# Fitting a minibinder to the sulfurtransferase TusC

A tryptophan, with its broad indole ring, was the most distinctive residue of the site on TusC, a sulfurtransferase from Saccharospirillaceae. Nearby lay a helix and the target's final strand, which paired with strand 2 of an 89-residue minibinder.

Target sequence: MNTFETLILVTAAPYQQRRSEEILEAIMSLALFDRDHAVIFWDQGLGWLTPDQQPANGKSLSRQLEALPLYGSDSLFFCLEHRDLVLGDQPIADQVEPLGLTAIAELMRQSRYVEVF

Starting binder: SKSAAEAFQEKREELVAAGATAEEIGEALAESDVKVSYRVTKRGDSISLELSDEGSSSEELAEVLAEVGYSESTVELIAEAVFPEEAEQ

A model of the two together, with the target as the first chain:
């Protein structure tokens, strides 16, 4: 498993006012400036990960998530322990890989920067 | 000049290039002469953790996390990562 200079830990549910835009801006800043980073979805943040979201008004976060690897953000993970509680049987986007709780904590300890949203 | 945080990150990168796992890297960094800990800073409704020569105390971390209002699971994750010896108790 790789390690990273910066981690973005997304704990906030999707579609909360300007919060999702702030999170995407942080991720895109790292990707566009070619910074060594990963994004980890945690707790309510797992709500970002269902594919084919159809919000009534505004841009689909699932489509923006699909675009991240194209912009250089291709190390995307979710907390395996939270999957069943938060998502039940719902599918998870193909580009996001599971990580266990202990592995996430270890990555945090090895990163220079951790941003917790 | 090179900071302790930069030296820590260079050591991590060296170990990655040598094929070490994240666990092996963690053990090697814990045993190294480069001593760092996390400084916590509140950023509105979020926090930032940054490796530093002088990190935040556990009391300071707890105060910041309570002020922001993270869930219990998020607090436990951060505590385990920042103060792993205390989290085991």
């Amino acid at each position: 498993m790789n390690t990273f200079e910066t981690l973005i830990l997304v704990t906030a549910a999707p579609y909360q006012q300007r919060r999702s835009e702030e999170i995407l801006e942080a991720i895109m800043s790292l990707a566009l400036f070619d910074r060594d980073h990963a994004v980890i979805f945690w707790d309510q943040g797992l709500g970002w990960l269902t594919p084919d979201q159809q919000p009534a008004n505004g841009k689909s976060l699932s489509r923006q998530l699909e675009a991240l690897p194209l912009y250089g953000s291709d190390s995307l993970f979710f907390c395996l322990e939270h999957r069943d509680l938060v998502l039940g049987d719902q599918p998870i986007a193909d580009q996001v890989e599971p990580l266990g709780l202990t592995a996430i904590a270890e990555l945090m300890r090895q990163s220079r920067y951790v941003e917790v949203f | 000049s090179k900071s302790a945080a930069e030296a820590f990150q260079e050591k991590r990168e060296e170990l990655v290039a040598a094929g070490a796992t994240a666990e092996e890297i963690g053990e090697a960094l814990a045993e190294s002469d480069v001593k760092v800990s996390y400084r916590v800073t509140k950023r509105g409704d979020s926090i930032s953790l940054e490796l530093s020569d002088e990190g935040s105390s556990s009391e300071e971390l707890a105060e910041v996390l309570a002020e922001v209002g993270y869930s219990e699971s998020t607090v436990e994750l951060i505590a385990e990562a920042v103060f792993p010896e205390e989290a085991e108790q």

All structures and binding effects described here were computed, not measured in a laboratory. Each candidate carried substitutions in the binder and was compared with the running best, initially the starting design.

## 1. Leu77Pro

Leu77, in binder helix 4, lay against target Leu9, Trp42, Ile104, Ala105 and Met108. Our model suggested that Leu77Pro did not affect recognition of the target. Proline touched target Trp42 and Leu101, while binder Thr74 gained contacts that may have offset the smaller side chain.

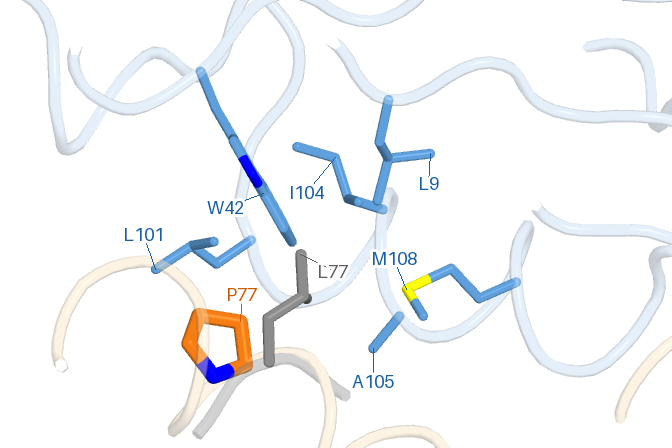
Leu77Pro with target Leu9, Trp42, Leu101, Ile104, Ala105 and Met108, showing the old side chain gray, the new one orange and the target's residues blue. The close-ups each come from a single predicted structure, whose polar contacts are dashed; the discussion ignores those that don't recur across predictions.

## 2. Ala7Glu, Leu51Ala, Gly55Pro and Ala87Ser

Of these binder residues, only Leu51 in strand 2 had steady contacts, touching target Ser111 and Arg112 and sharing a backbone hydrogen bond with the latter. The combination was likely a major setback. The binder could not be placed reliably, and no single substitution could be blamed.

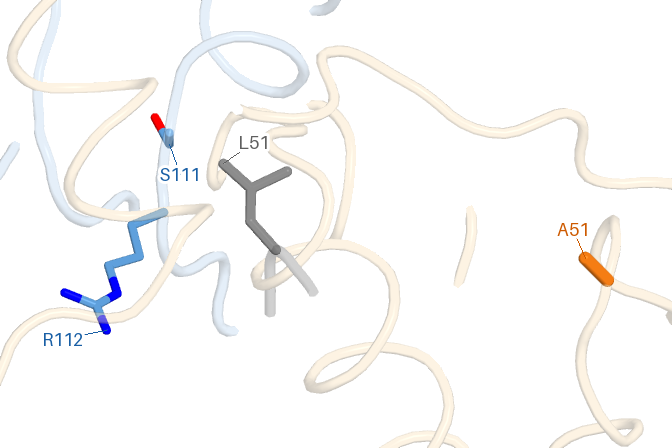
Leu51Ala, laid onto the earlier design's pose, with target Ser111 and Arg112.

## 3. Leu51Asp

This candidate changed only Leu51, the strand partner of target Arg112. Per the model, Leu51Asp probably did not alter affinity. Aspartate lost target Ser111 but kept its contact and backbone bond with Arg112, suggesting that a hydrophobic side chain was dispensable here.

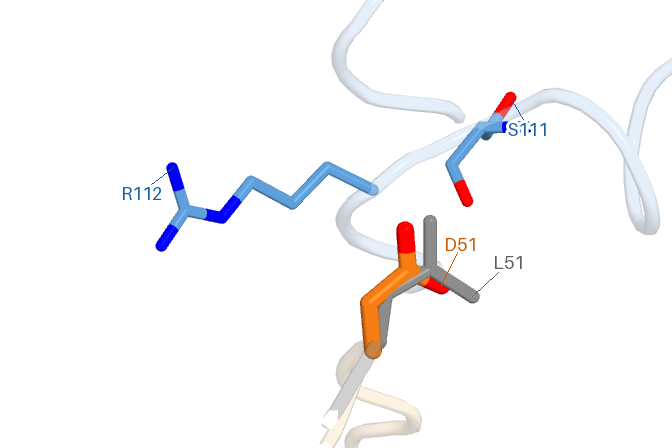
Leu51Asp with target Ser111 and Arg112.

## 4. Leu49Phe

Leu49, in binder strand 2, met target Val114 through both backbone and side chain. Leu49Phe rendered the binder less potent in the prediction. The ring kept those contacts and reached target Val116, but binder Tyr38 and Leu77 lost their packing with target Met108 and Leu9, respectively. Its bulk may have displaced its neighbors.

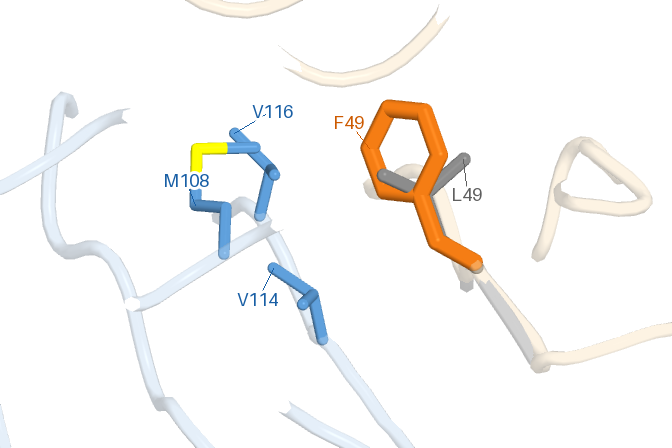
Leu49Phe with target Met108, Val114 and Val116.

## 5. Leu77Met

Flexible methionine replaced Leu77 in the hydrophobic patch between target Trp42 and Met108. No effect on affinity was expected. Methionine touched target Trp42, His82 and Leu101, apparently trading one set of contacts for a comparable one.

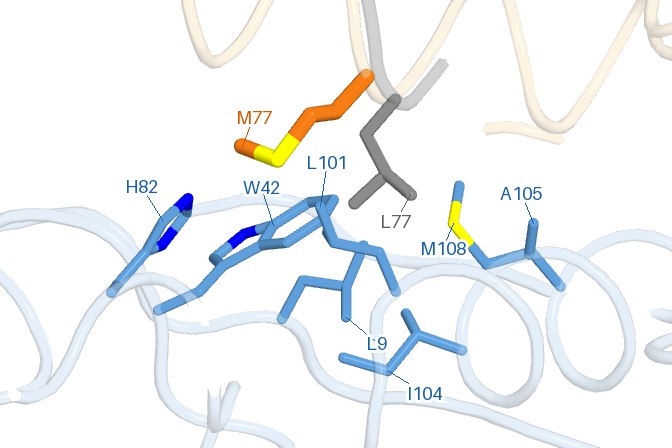
Leu77Met with target Leu9, Trp42, His82, Leu101, Ile104, Ala105 and Met108.

## 6. Leu51Pro

Proline replaced Leu51, whose backbone was hydrogen-bonded to target Arg112. Our model suggested that Leu51Pro hindered recognition. Proline, which has no amide hydrogen, still touched Arg112 but lost the bond, and binder Gln9 and Arg12 also lost hydrogen bonds. These losses together may have been costly in this setting.

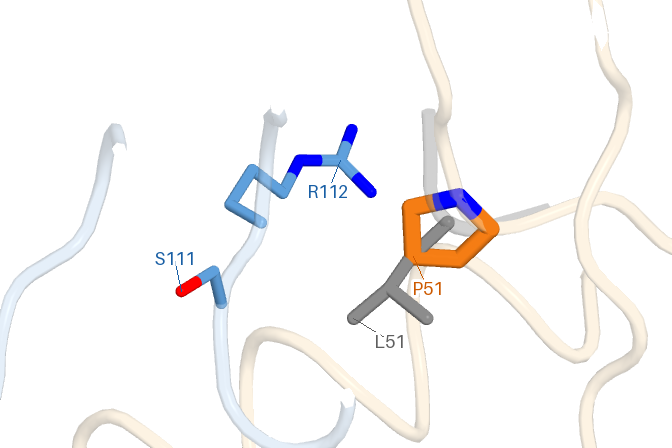
Leu51Pro with target Ser111 and Arg112.

## 7. Arg12Tyr

Arg12, in binder helix 1, formed a salt bridge with target Asp36, hydrogen-bonded to Thr3 and the Gln110 backbone, and lay against Phe4. Arg12Tyr was likely a severe setback. Tyrosine only touched target Thr3 and bonded to the Phe4 backbone. A rigid, neutral ring presumably could not replace arginine's reach, charge and multiple hydrogen-bond donors.

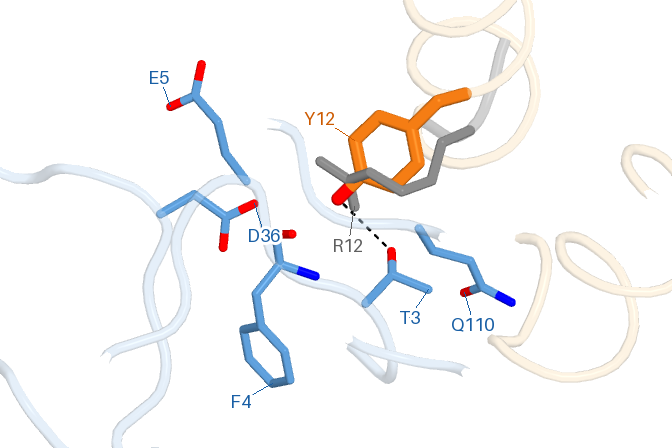
Arg12Tyr with target Thr3, Phe4, Glu5, Asp36 and Gln110.

## 8. Glu50Asp

Glu50, in binder strand 2, rested against target Tyr113. Per the model, Glu50Asp probably lowered affinity sharply, and no dependable binding arrangement emerged. Aspartate keeps the charge but is shorter and less suited to strands, which may have unsettled the pairing. The contacts alone did not explain so large an effect.

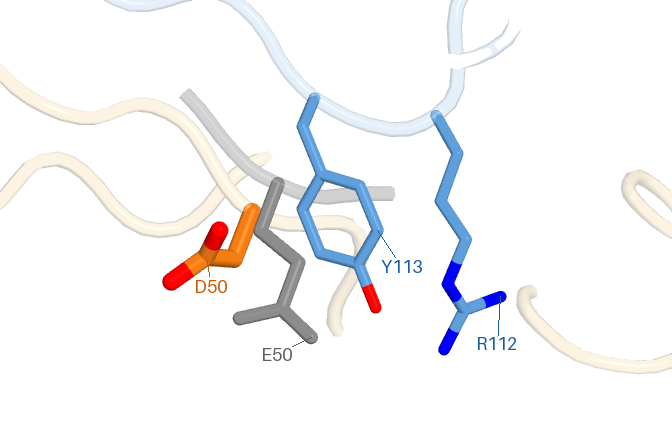
Glu50Asp with target Arg112 and Tyr113.

## 9. Leu77Phe

An aromatic ring replaced Leu77, which lay between target Trp42 and the helix bearing Ile104, Ala105 and Met108. Leu77Phe rendered the binder more potent in the prediction and became the running best. Phenylalanine kept target Trp42, Ile104 and Ala105 while adding Leu101. Proline and methionine had reached Leu101 only while losing Ile104 and Ala105, so the broad ring probably spanned the patch better.

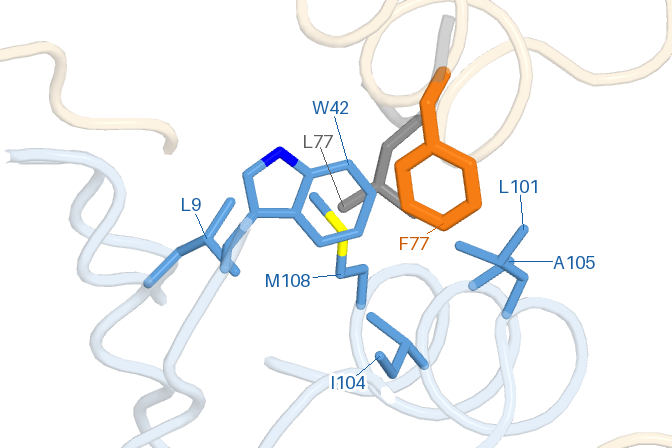
Leu77Phe with target Leu9, Trp42, Leu101, Ile104, Ala105 and Met108.

## 10. Arg12Ala, Leu29Tyr, Tyr38Gln and Leu49Phe

Binder Arg12 contacted target Thr3, Phe4 and Gln110, and binder Leu29 grazed Gln110. Binder Tyr38 hydrogen-bonded to the target backbone at Met108, Arg109 and Ser111, while Leu49 paired with target Val114. The expected effect on affinity was strongly detrimental, and the complex could not be modelled with confidence. Lost hydrogen bonds and the previously unfavorable Leu49Phe were plausible causes, but could not be separated.

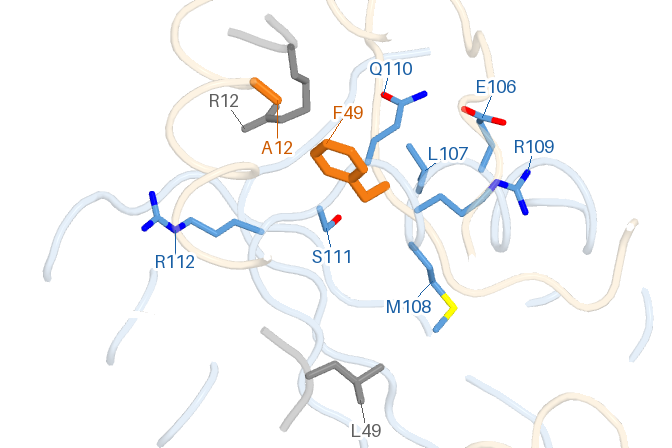
Leu49Phe and Arg12Ala, laid onto the earlier design's pose, with target residues Glu106 through Arg112.

## 11. Gln9Leu, Ile25Val, Leu51Pro and Tyr70Phe

Binder Gln9 bonded to the target's Gln110 backbone and touched Arg112, Ile25 touched target Gln110, and Leu51 paired with target Arg112. Tyr70, in a binder loop, lay against target Thr11, Val116 and Phe117 and bonded to the Val116 backbone. Our model suggested that the combination enhanced recognition, and it became the running best.

Binder Leu9, Val25 and Phe70 kept their predecessors' packing, although the hydrogen bonds from positions 9 and 70 disappeared and Pro51 only brushed target Arg112. Binder Val16 and Ala22 now reached target Thr3, which may have compensated. No substitution could be credited individually, but proline, unfavorable alone, was evidently tolerated in this company.

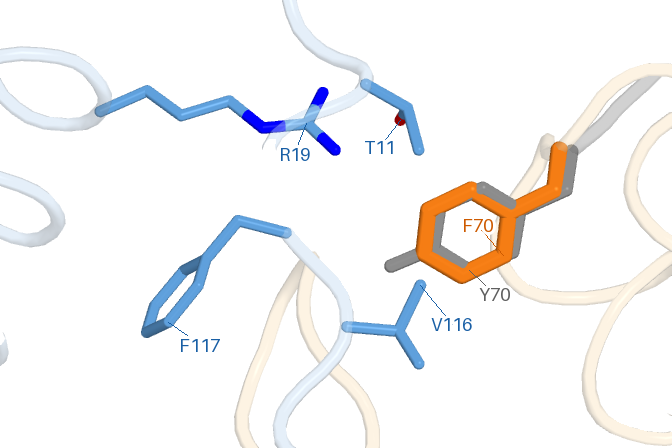
Tyr70Phe with target Thr11, Arg19, Val116 and Phe117.

## 12. Ala20Tyr

Ala20, in a binder loop, made only glancing contact with target Thr3. Ala20Tyr was likely a wash. Tyrosine came no nearer to a firm contact, so its extra surface probably went unused.

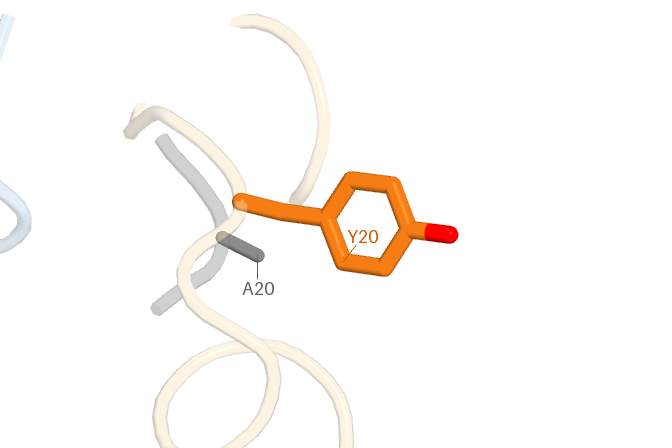
Ala20Tyr, with no target residue close enough to be drawn.

## 13. Val82Leu

Val82, in binder helix 4, fell just short of firm contact with target Met108. Per the model, Val82Leu probably boosted affinity, and it became the running best. Leucine settled against Met108, while binder Gly26 and Ala30 gained contacts with target Arg109. The longer side chain, also better suited to a helix, presumably closed a gap.

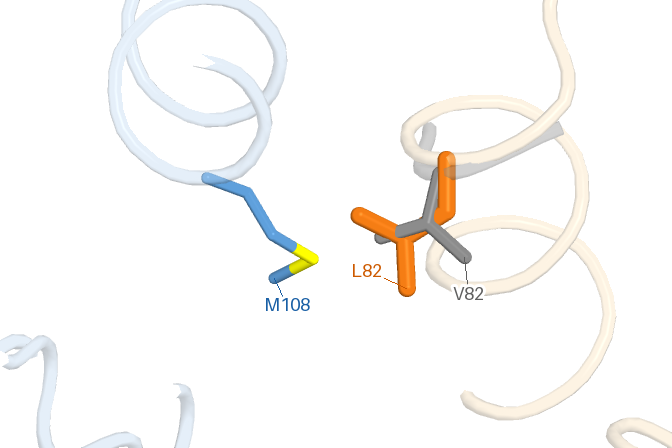
Val82Leu with target Met108.

## 14. Leu9Val, Glu50Phe, Thr74Tyr and Ala81Asn

Binder Leu9 touched target Arg112, and Glu50 touched target Tyr113. In binder helix 4, Thr74 hydrogen-bonded to target Trp42, while Ala81 met target Ala105 and Arg109. Together the substitutions were predicted to render the binder far less potent.

Much of the packing survived, and Tyr74 added target Thr11, but the hydrogen bond to Trp42 vanished. Binder Glu23 and Gly26 also lost bonds to target Met1 and Arg109, respectively. These losses may have contributed, though no substitution was isolated.

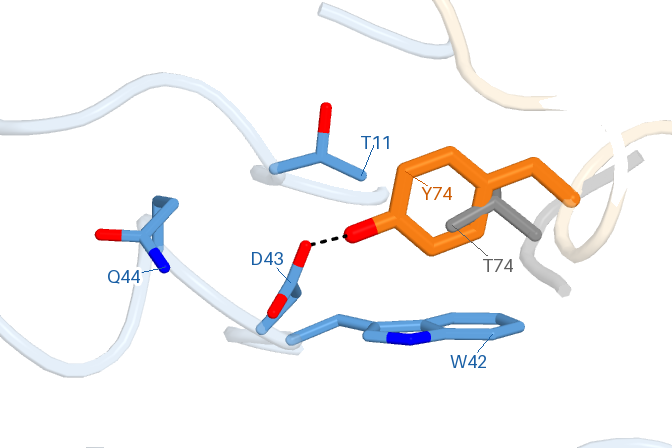
Thr74Tyr with target Thr11, Trp42, Asp43 and Gln44.

## 15. Ile78Val

Ile78, in binder helix 4, touched target Met108 and Val116. The expected effect on affinity was negligible. The shorter valine lost Val116, but binder Phe77 gained Met108, perhaps balancing the loss.

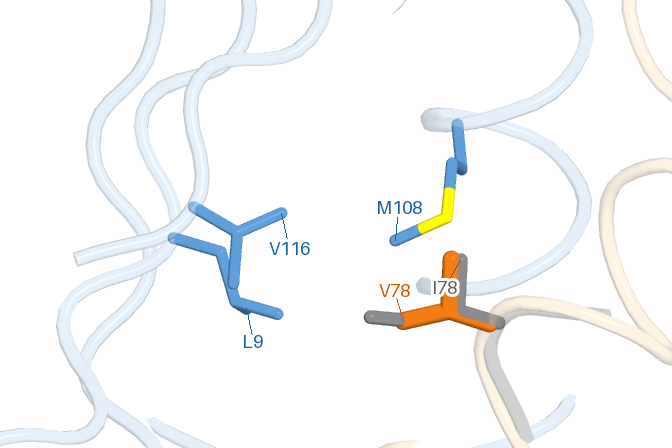
Ile78Val with target Leu9, Met108 and Val116.

## 16. Val64Ile

Val64, in binder helix 3, had no lasting contact with the target. Our model suggested that Val64Ile left recognition unchanged. Isoleucine made none either, as might be expected of a conservative change away from the interface.

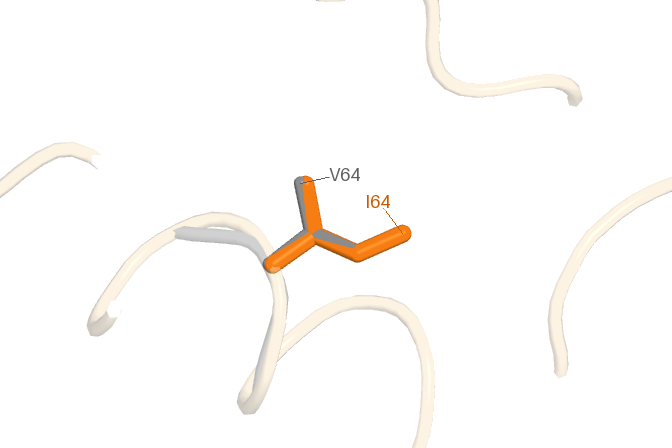
Val64Ile, with no target residue close enough to be drawn.

## 17. Ala30Tyr

Ala30, in binder helix 2, sat against target Arg109. Ala30Tyr was likely a setback. Tyrosine still touched Arg109, but binder Gly26 and Pro84 lost hold of it, and binder Glu23 left target Met1 and approached the like-charged Glu106. The ring probably crowded a spot that suited a methyl group.

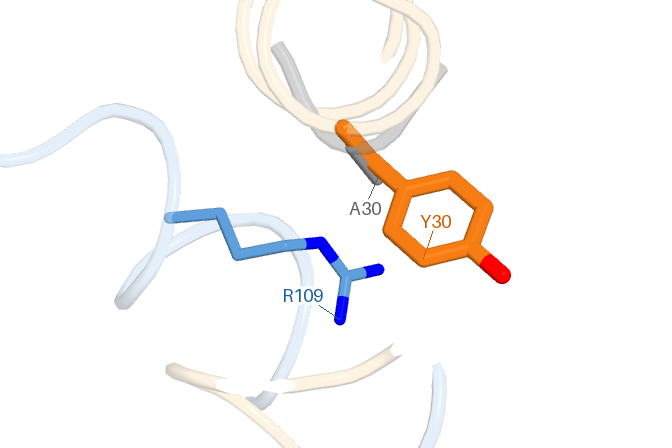
Ala30Tyr with target Arg109.

## 18. Ser56Ala

Ser56 lay in a binder loop without steady target contact. Per the model, Ser56Ala probably did not alter affinity. Alanine also stayed clear of the target, so the hydroxyl seemed unimportant.

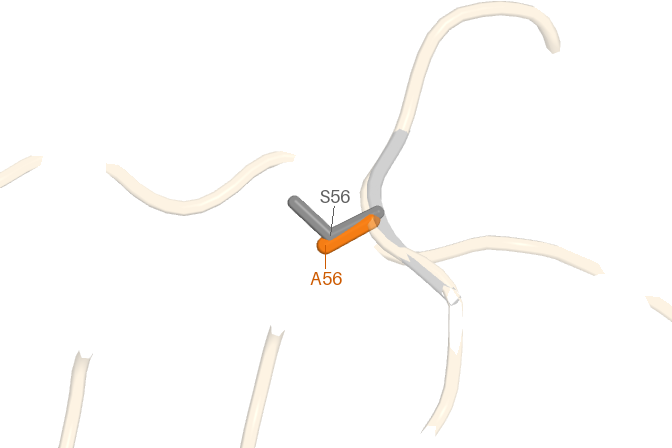
Ser56Ala, with no target residue close enough to be drawn.

## 19. Arg12Tyr, Ser46Trp, Ile47Leu and Phe70Tyr

Binder Arg12 bonded to the backbones of target Phe4 and Gln110. Binder Ser46 touched target Phe117, Ile47 paired with target Val116, and Phe70 lay against both. The set was predicted to render the binder much less potent.

Leu47 kept the pairing, Tyr70 regained its bond to target Val116, and Trp46 added target Glu22, which binder Asp45, also acidic, now approached. Tyr12, however, merely grazed target Phe4. Arg12Tyr was the leading suspect, given its earlier result alone, but the others may have contributed.

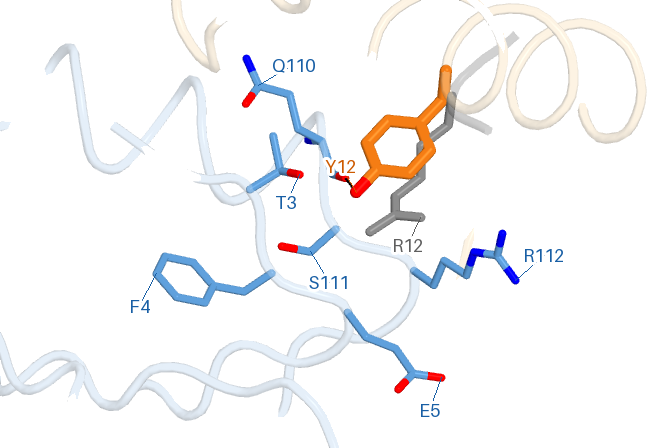
Arg12Tyr with target Thr3, Phe4, Glu5, Gln110, Ser111 and Arg112.

## The final design and what the target wanted

The best design overall was candidate 13, carrying Gln9Leu, Ile25Val, Leu51Pro, Tyr70Phe, Leu77Phe and Val82Leu. It was predicted to bind far better than the starting design, with a confidently modelled interface.

Final binder: SKSAAEAFLEKREELVAAGATAEEVGEALAESDVKVSYRVTKRGDSISLEPSDEGSSSEELAEVLAEVGFSESTVEFIAEALFPEEAEQ

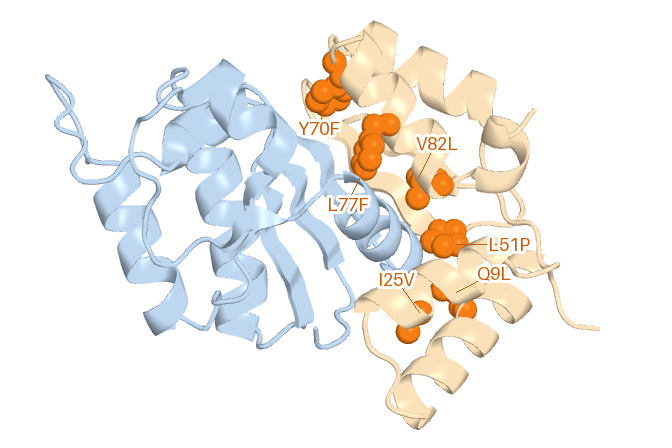
The final complex, with the target pale blue, the binder pale orange and the side chains that differ from the start as orange spheres.

The predictions favored a binder strand whose backbone paired with target Val114 and Val116 through positions 49 and 47. Along it they preferred leucine to phenylalanine at 49, and glutamate to aspartate at 50, beside target Tyr113. Position 51 was more forgiving, although proline there depended on accompanying changes.

On binder helix 4, they favored hydrophobic side chains sized to the space: phenylalanine at 77, between target Trp42 and the target helix, and leucine at 82, against target Met108. Binder Thr74 supplied a hydrogen bond to Trp42, and Phe70 covered target Val116 and Phe117, though neither was tested alone.

Elsewhere, the predictions favored arginine at binder position 12, bridging the backbones of target Phe4 and Gln110, and a small residue at 30, against target Arg109. They argued against aromatic rings at 12, 30 and 49, and showed no benefit from the lone substitutions tried at the outlying positions 20, 56 and 64.